User: The target is a peptidase S24/S26A/S26B/S26C domain-containing protein from Bacteroidales.

Target sequence: MDIKDRLKEIRDYAKMGQTNFEKHTGISSGYFNKVKSSIGSDTILKIINKFPEINVDWLITGKGEMLKKTEAEKPSINYIHKGSPYYNVDFIGGFDLVLNDQTLNPDYYIDFAPFNKDGVVWCNLTGHSMEPELSNGDYIAMKEMTDPIEYLPYGEVYGFITNSYRTVKRMGKSDKDGFIRLIPTNKSPEYSDQDIPISMIRKVYAVLGSMHRLF

Starting minibinder: SPRYEPGIEETEDDKIVRRLLRKHKRILRRKGKKATDEVARELAEELKSKGIPEKLISQAVENLREVFAQ

Predicted starting complex, target first:
């Protein structure tokens, strides 16, 4: 991606045509057609004066992302209602659908902006079947899917609650009608695909992301 | 699925608060809603004896008081 392509990305982000972008920023008419391998400091200033969220290092070098990392607010633990609820439950291993002290109230709330949305919950990932994509001991953010499982995209990672267990796997198509395929990311010989009947599944959560548990 | 950095730190204070919150929530559920003020006071005293900062103690007590709100 060269500098001309990066300038076009800013224009697309701003939802402006070339002429409107030039007027808005004060860039010389036709600049996009002339630019080659470098961008002048005056042009950089004109852009960032109107779009201070643009990452200047990215604009100059092409490395990194177009938008500044706002120092993403670090995730934080809150014991009051700020953030999405964290339940100290393991999503792999032994099962219990009967609510208990661990599932009646969240232990705390994790405040992290990308996942501070209605219906998002945090829990523990245990086990190694999704390594290296998801690691044992991670916090995982999930949202309950209310659509029938037949409408959920294959190839994505979900949390499944069955009568017998909870598990996190990639969902694939089964050769058997009325079944789905649970696919571990970890390809070590001890982990294998498993087809399960859809009738066994009580709830499905989309796995939105994860974070390491730091100590 | 994306993984986000730098991760979440559960401090030594957080570990203590989580353990004592679980203990006192169990006690409160056994004793019933009328014991909320008593159990909240006991939680606060125990957290204070462990050197937990007052701000975090206040949040833990607020958390405990919500046991019967759901």
């Amino acid at each position: 991606m060269d500098i001309k392509d990066r300038l076009k990305e800013i224009r697309d982000y701003a939802k402006m045509g070339q002429t409107n972008f030039e007027k808005h920023t004060g860039i010389s008419s036709g600049y996009f057609n002339k630019v080659k391998s470098s961008i002048g400091s005056d042009t950089i200033l004109k852009i960032i004066n109107k779009f201070p969220e643009i990452n200047v290092d990215w604009l100059i070098t092409g490395k990194g992302e177009m938008l500044k990392k706002t120092e993403a607010e670090k995730p934080s633990i809150n014991y009051i209602h700020k953030g999405s609820p964290y339940y100290n439950v393991d999503f792999i291993g032994g099962f219990d659908l009967v609510l208990n002290d661990q599932t009646l109230n969240p232990d705390y709330y994790i405040d992290f902006a990308p996942f501070n949305k209605d219906g998002v919950v945090w829990c523990n990932l245990t086990g190694h079947s999704m390594e290296p994509e998801l690691s044992n001991g991670d916090y995982i953010a999930m949202k309950e899917m209310t659509d029938p499982i037949e409408y959920l995209p294959y190839g994505e990672v979900y949390g499944f609650i069955t009568n017998s267990y909870r598990t996190v796997k990639r969902m694939g198509k089964s050769d058997k009608d009325g079944f789905i395929r649970l696919i571990p990311t970890n390809k070590s010989p001890e982990y294998s695909d498993q087809d399960i009947p859809i009738s066994m599944i009580r709830k499905v959560y989309a796995v939105l992301g994860s974070m390491h548990r730091l100590f | 699925s994306p993984r986000y950095e730098p991760g979440i730190e559960e401090t030594e204070d957080d570990k203590i608060v989580r353990r004592l919150l679980r203990k006192h929530k169990r006690i409160l559920r056994r004793k019933g809603k009328k014991a909320t003020d008593e159990v909240a006071r006991e939680l606060a005293e125990e957290l204070k004896s462990k050197g937990i900062p007052e701000k975090l103690i206040s949040q833990a007590v607020e958390n405990l008081r919500e046991v019967f709100a759901q």

Advisor: Every structure and outcome here is a computed prediction, not a laboratory measurement.

User: What does the binder edit R3V do in the first step?

Advisor: Predicted binding is about the same, so the parent sequence stays. In its loop, R3 forms a salt bridge with target D138 and hydrogen bonds to S135, H212 and the backbone of P132 and E133. Valine keeps only the packing on H212, while binder K25 gains a bond to target N105. Those arginine bonds appear dispensable.

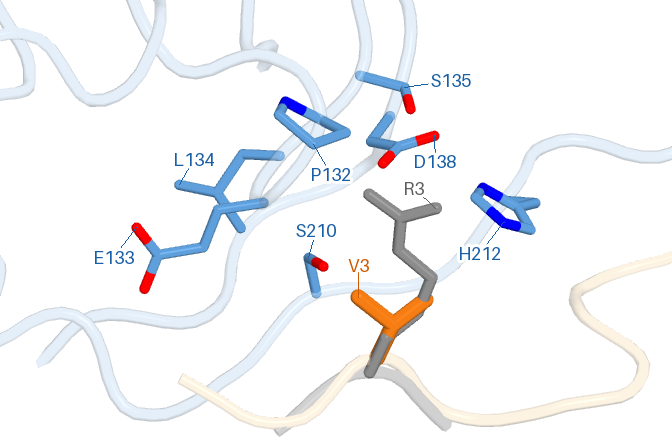
R3V near target E133, D138 and H212, with the old side chain gray, the new one orange and target residues blue. Throughout, dashed lines are the polar contacts of just the one model drawn; the text goes by what most predictions agree on, which may be fewer bonds.

User: What about P2M, R3H and I8Q together?

Advisor: They come out level in the prediction and are not kept. The pose shifts: M2 gains packing on target E133, V157, V207 and G209, and H3 trades arginine's polar contacts for a bond to S210. In the binder's strand, Q8 rests on target S76, losing isoleucine's hydrophobic contacts and backbone bonds to H212 and L214. Gains and losses may cancel.

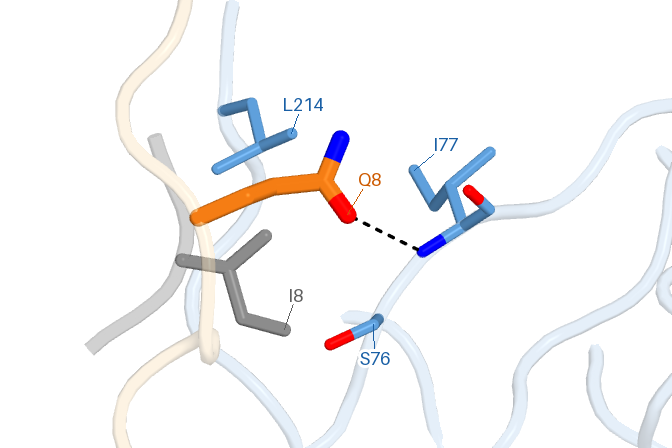
I8Q near target S76, I77 and L214, with the old binder overlaid on the new pose.

User: And E10I?

Advisor: Predicted binding is stronger, and this becomes the parent sequence. Loop residue E10 touches target I77 and hydrogen-bonds to Y108. Isoleucine instead lies against Y139 and F215 and makes a backbone bond with L214. A nonpolar side chain plausibly suits these rings and helps extend the strand pairing.

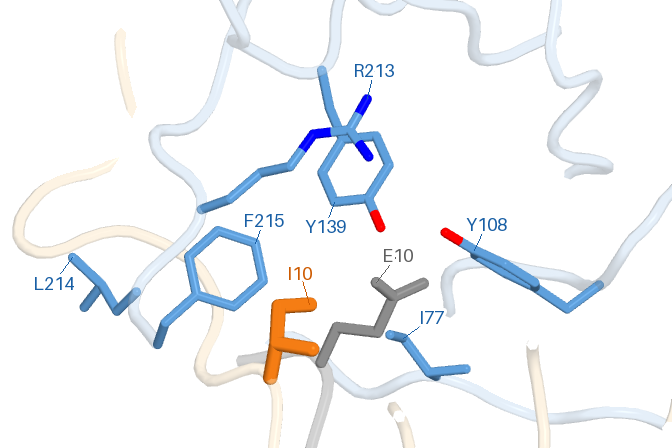
E10I among target I77, Y108, Y139, L214 and F215.

User: How does E5N fare?

Advisor: It comes out behind in the prediction and is dropped. Both side chains only graze the target from the strand. Binder P6 gains a backbone bond to target H212, while S1 and P2 lose theirs with target V207 and S210. These mixed changes don't clearly explain the result.

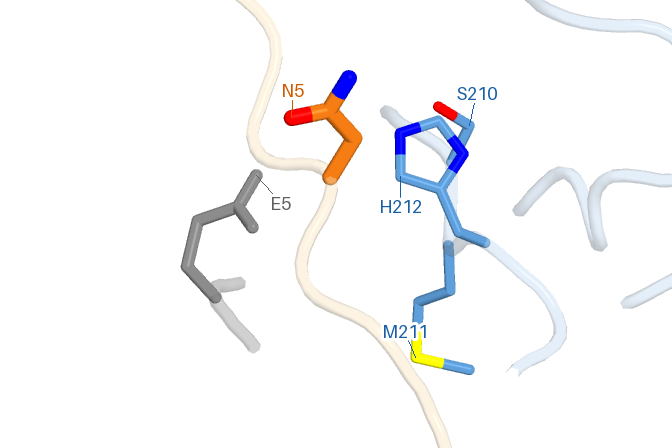
E5N near target S210, M211 and H212, with the old binder overlaid on the new pose.

User: What if E5N comes with P6G and G7E?

Advisor: This step comes out far ahead in the prediction, and all three edits enter the parent sequence. N5 hydrogen-bonds to target S210, G6 pairs with the backbone of S210 and H212, and E7 takes over proline's contact with L214. Glycine has the backbone NH that proline lacks, which may improve pairing, though the gain belongs to the combination.

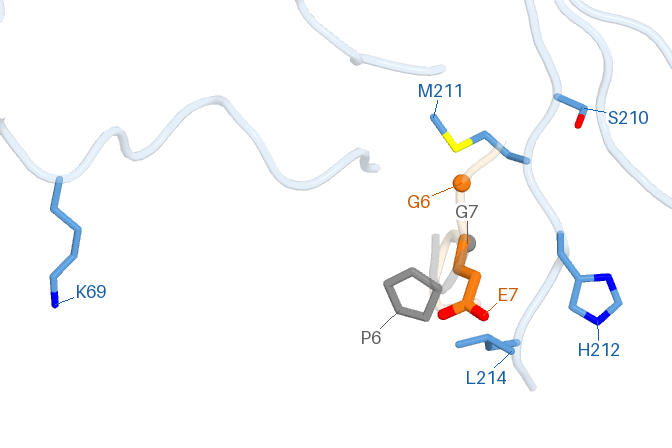
G7E and P6G beside target S210, H212 and L214.

User: What happens with I8L?

Advisor: The prediction is essentially unchanged, so I8 stays. Leucine preserves the backbone bonds and the contacts with target P75, S76, Y139 and M211, adding I77 and I110. Either hydrophobic shape seems to fit.

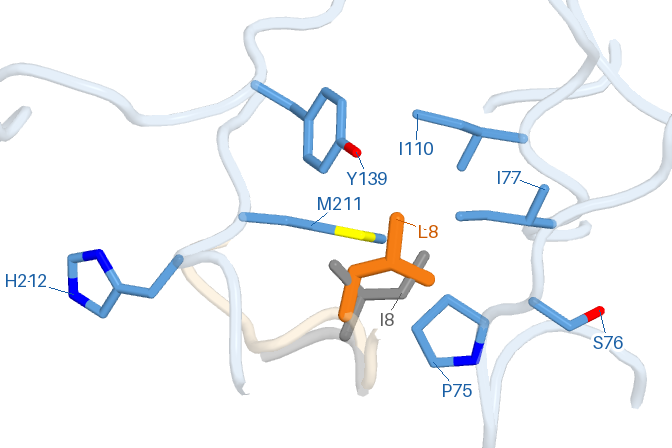
I8L among target P75, I77, I110, Y139 and M211.

User: And K15R with R18V, in the first helix?

Advisor: The pair strengthens predicted binding and joins the parent sequence. R15 lies against target F215, as lysine does. V18 keeps the contact with target Y108, adds Y79 and removes a positive charge near R213. Less repulsion may help, but neither edit is tested alone.

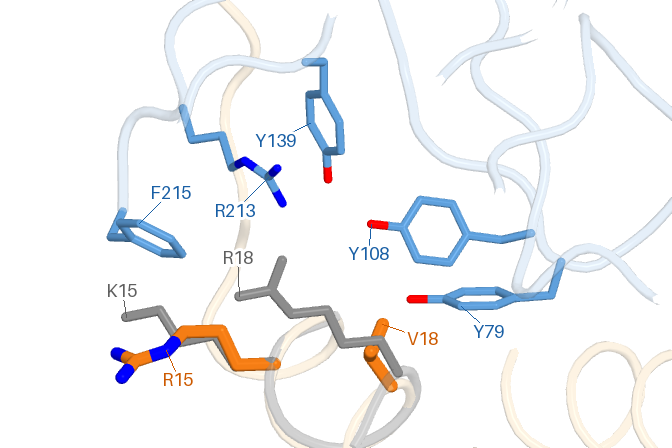
R18V and K15R near target Y79, Y108, R213 and F215.

User: What do E9R, A60K and N63L do?

Advisor: They fall far behind in the prediction and are discarded. In the parent sequence, E9 in the strand and A60 in the third helix hardly reach the target, while N63 bonds to the backbone of target Y79 and D107. Leucine's side chain cannot do that, but the variant cannot be placed reliably, so its contacts are unknown.

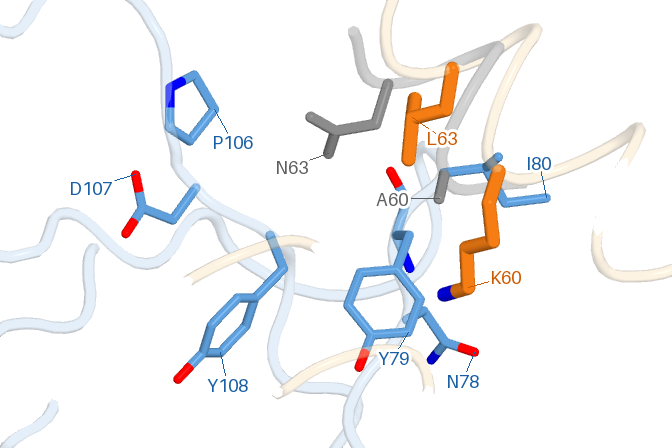
N63L and A60K near target Y79 and D107, with the variant overlaid on the earlier pose.

User: How about I10E, V17L and R22K?

Advisor: Predicted binding is weaker, leaving the parent sequence in place. E10 keeps its backbone bond and gains a salt bridge to target R213, and L17 touches Y79 as valine does. K22 loses arginine's salt bridge with target D107 and most of its contact with N88. That loss, or placing a charge among nonpolar groups, may outweigh the gains.

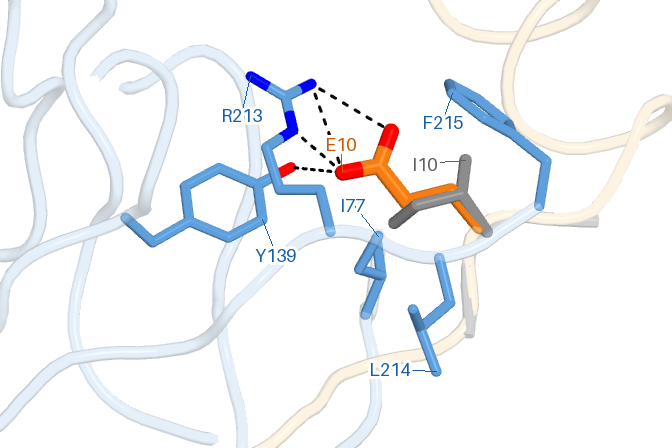
I10E among target I77, Y139, R213 and F215.

User: What does N63D do?

Advisor: It makes predicted binding much weaker and is not kept. Aspartate still rests on target Y79 but loses the bonds to the backbone of Y79 and D107. Asparagine's amide can donate hydrogen bonds to carbonyls and a carboxylate cannot, which likely explains the drop.

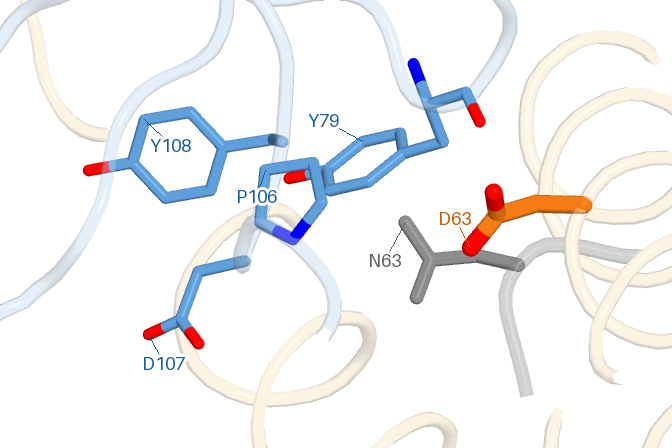
N63D beside target Y79, P106 and D107.

User: And R15Y?

Advisor: Tyrosine comes out behind in the prediction, so R15 stays. Both side chains lean on target F215, and the contacts offer no clear reason for the difference.

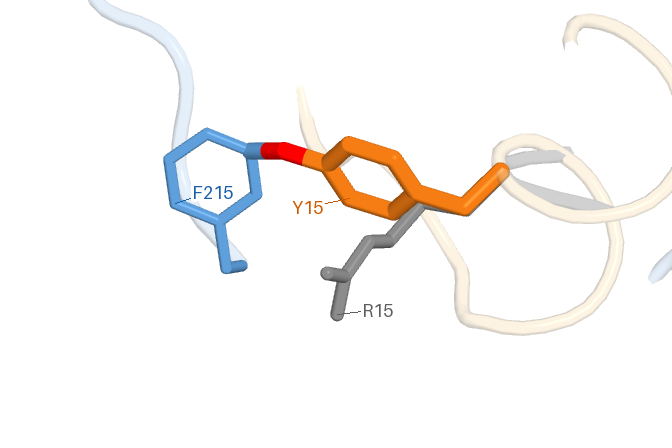
R15Y beside target F215, with the old binder overlaid on the new pose.

User: What comes of N5E, I10E and D14Q?

Advisor: Predicted binding is far weaker, and none is carried forward. E5 bonds to target H212 instead of S210, and E10 loses the packing on F215. Q14 bonds to target Y79 through its backbone, where aspartate uses its side chain. Any of these could contribute.

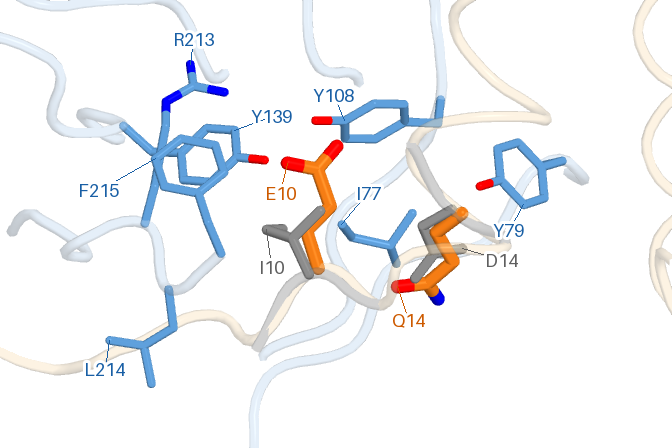
I10E and D14Q near target I77, Y79 and F215.

User: How do G6P and I8L fare together?

Advisor: They trail the parent sequence in the prediction and are dropped. P6 gains packing on target P75, F112 and M211 but loses glycine's backbone bond to S210. L8 again adds target I77 and I110. Since I8L alone is neutral in an earlier step, proline is the likelier cause.

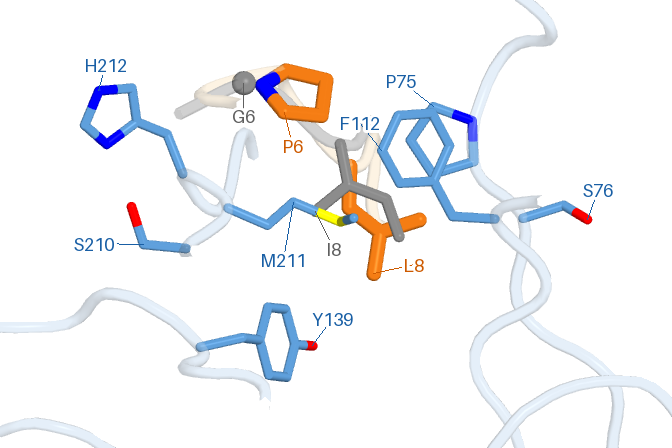
I8L and G6P among target P75, F112, S210 and M211.

User: What about E7G with V18R?

Advisor: This step lands far behind in the prediction, so the parent sequence holds. G7 gives up the packing on target L214, and neighbouring G6 loses its bond to S210. R18 gains a bond to target Y108 but returns a positive charge near R213. A looser strand and repulsion may both matter.

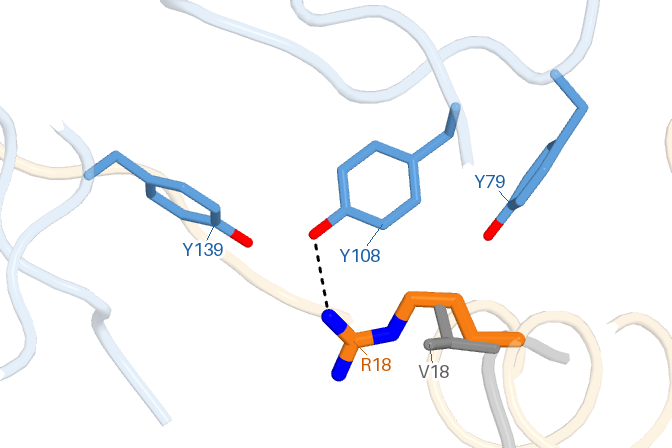
V18R near target Y79, Y108 and Y139.

User: And G6P, E7F and D14H?

Advisor: Predicted binding weakens, and the edits are set aside. F7 adds target H212 to the L214 contact, and H14 keeps a bond to Y79 while nestling against I77, Y79 and Y108. However, P6 again lacks the bond to target S210, and binder R15 leaves F215. The added packing apparently does not compensate.

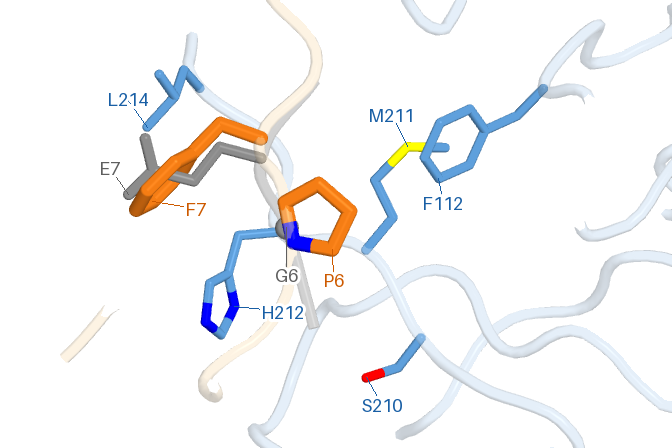
G6P and E7F beside target F112, S210, H212 and L214.

User: What happens with D14L and R15V?

Advisor: The pair comes out far behind in the prediction and is not kept. L14 touches target I77, Y79 and Y108 but loses the hydrogen bond to Y79, while V15 no longer reaches F215. Together these losses may loosen the first helix's hold.

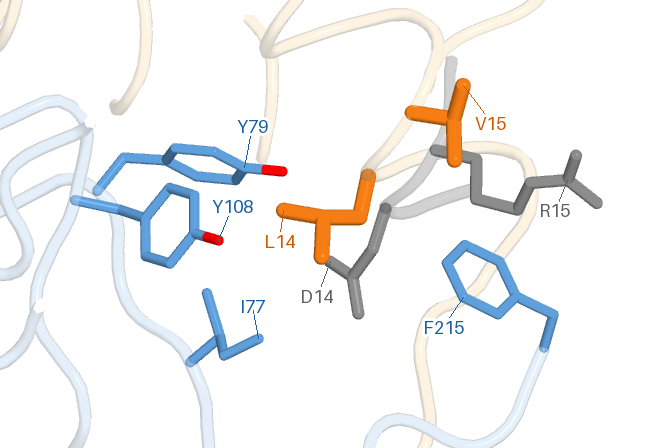
D14L and R15V near target I77, Y79, Y108 and F215.

User: Which design is best overall?

Advisor: The one carrying E5N, P6G, G7E, E10I, K15R and R18V. Its predicted binding is far stronger than the starting design's, and its interface is modelled with confidence.

Final sequence: SPRYNGEIEITEDDRIVVRLLRKHKRILRRKGKKATDEVARELAEELKSKGIPEKLISQAVENLREVFAQ

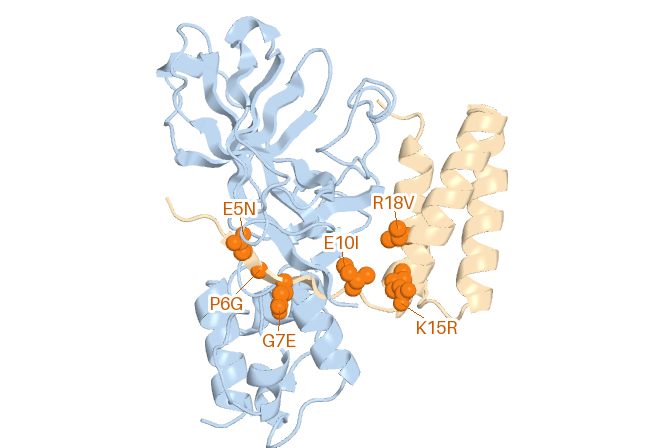
The final complex, with the target pale blue, the binder pale orange and side chains that differ from the start as orange spheres.

User: What does this target want from a binder?

Advisor: The predictions favor a strand paired along target L208 to L214. On the binder, that means aromatic Y4 against target F112 and F115, the N5, G6 and E7 combination, isoleucine or leucine at 8, and isoleucine at 10 beside target F215.

In the binder's helices, they favor a hydrogen-bonding side chain at 14 and valine at 18 around target Y79, with arginine at 22 reaching D107, though these preferences come from combined edits. Single edits support arginine over tyrosine at 15 and, strongly, asparagine over aspartate at 63.

They argue against proline at binder position 6, glutamate at 10, a positive charge at 18 near target R213, and giving up the hydrogen bonds at 6, 14 or 63, even in exchange for more packing.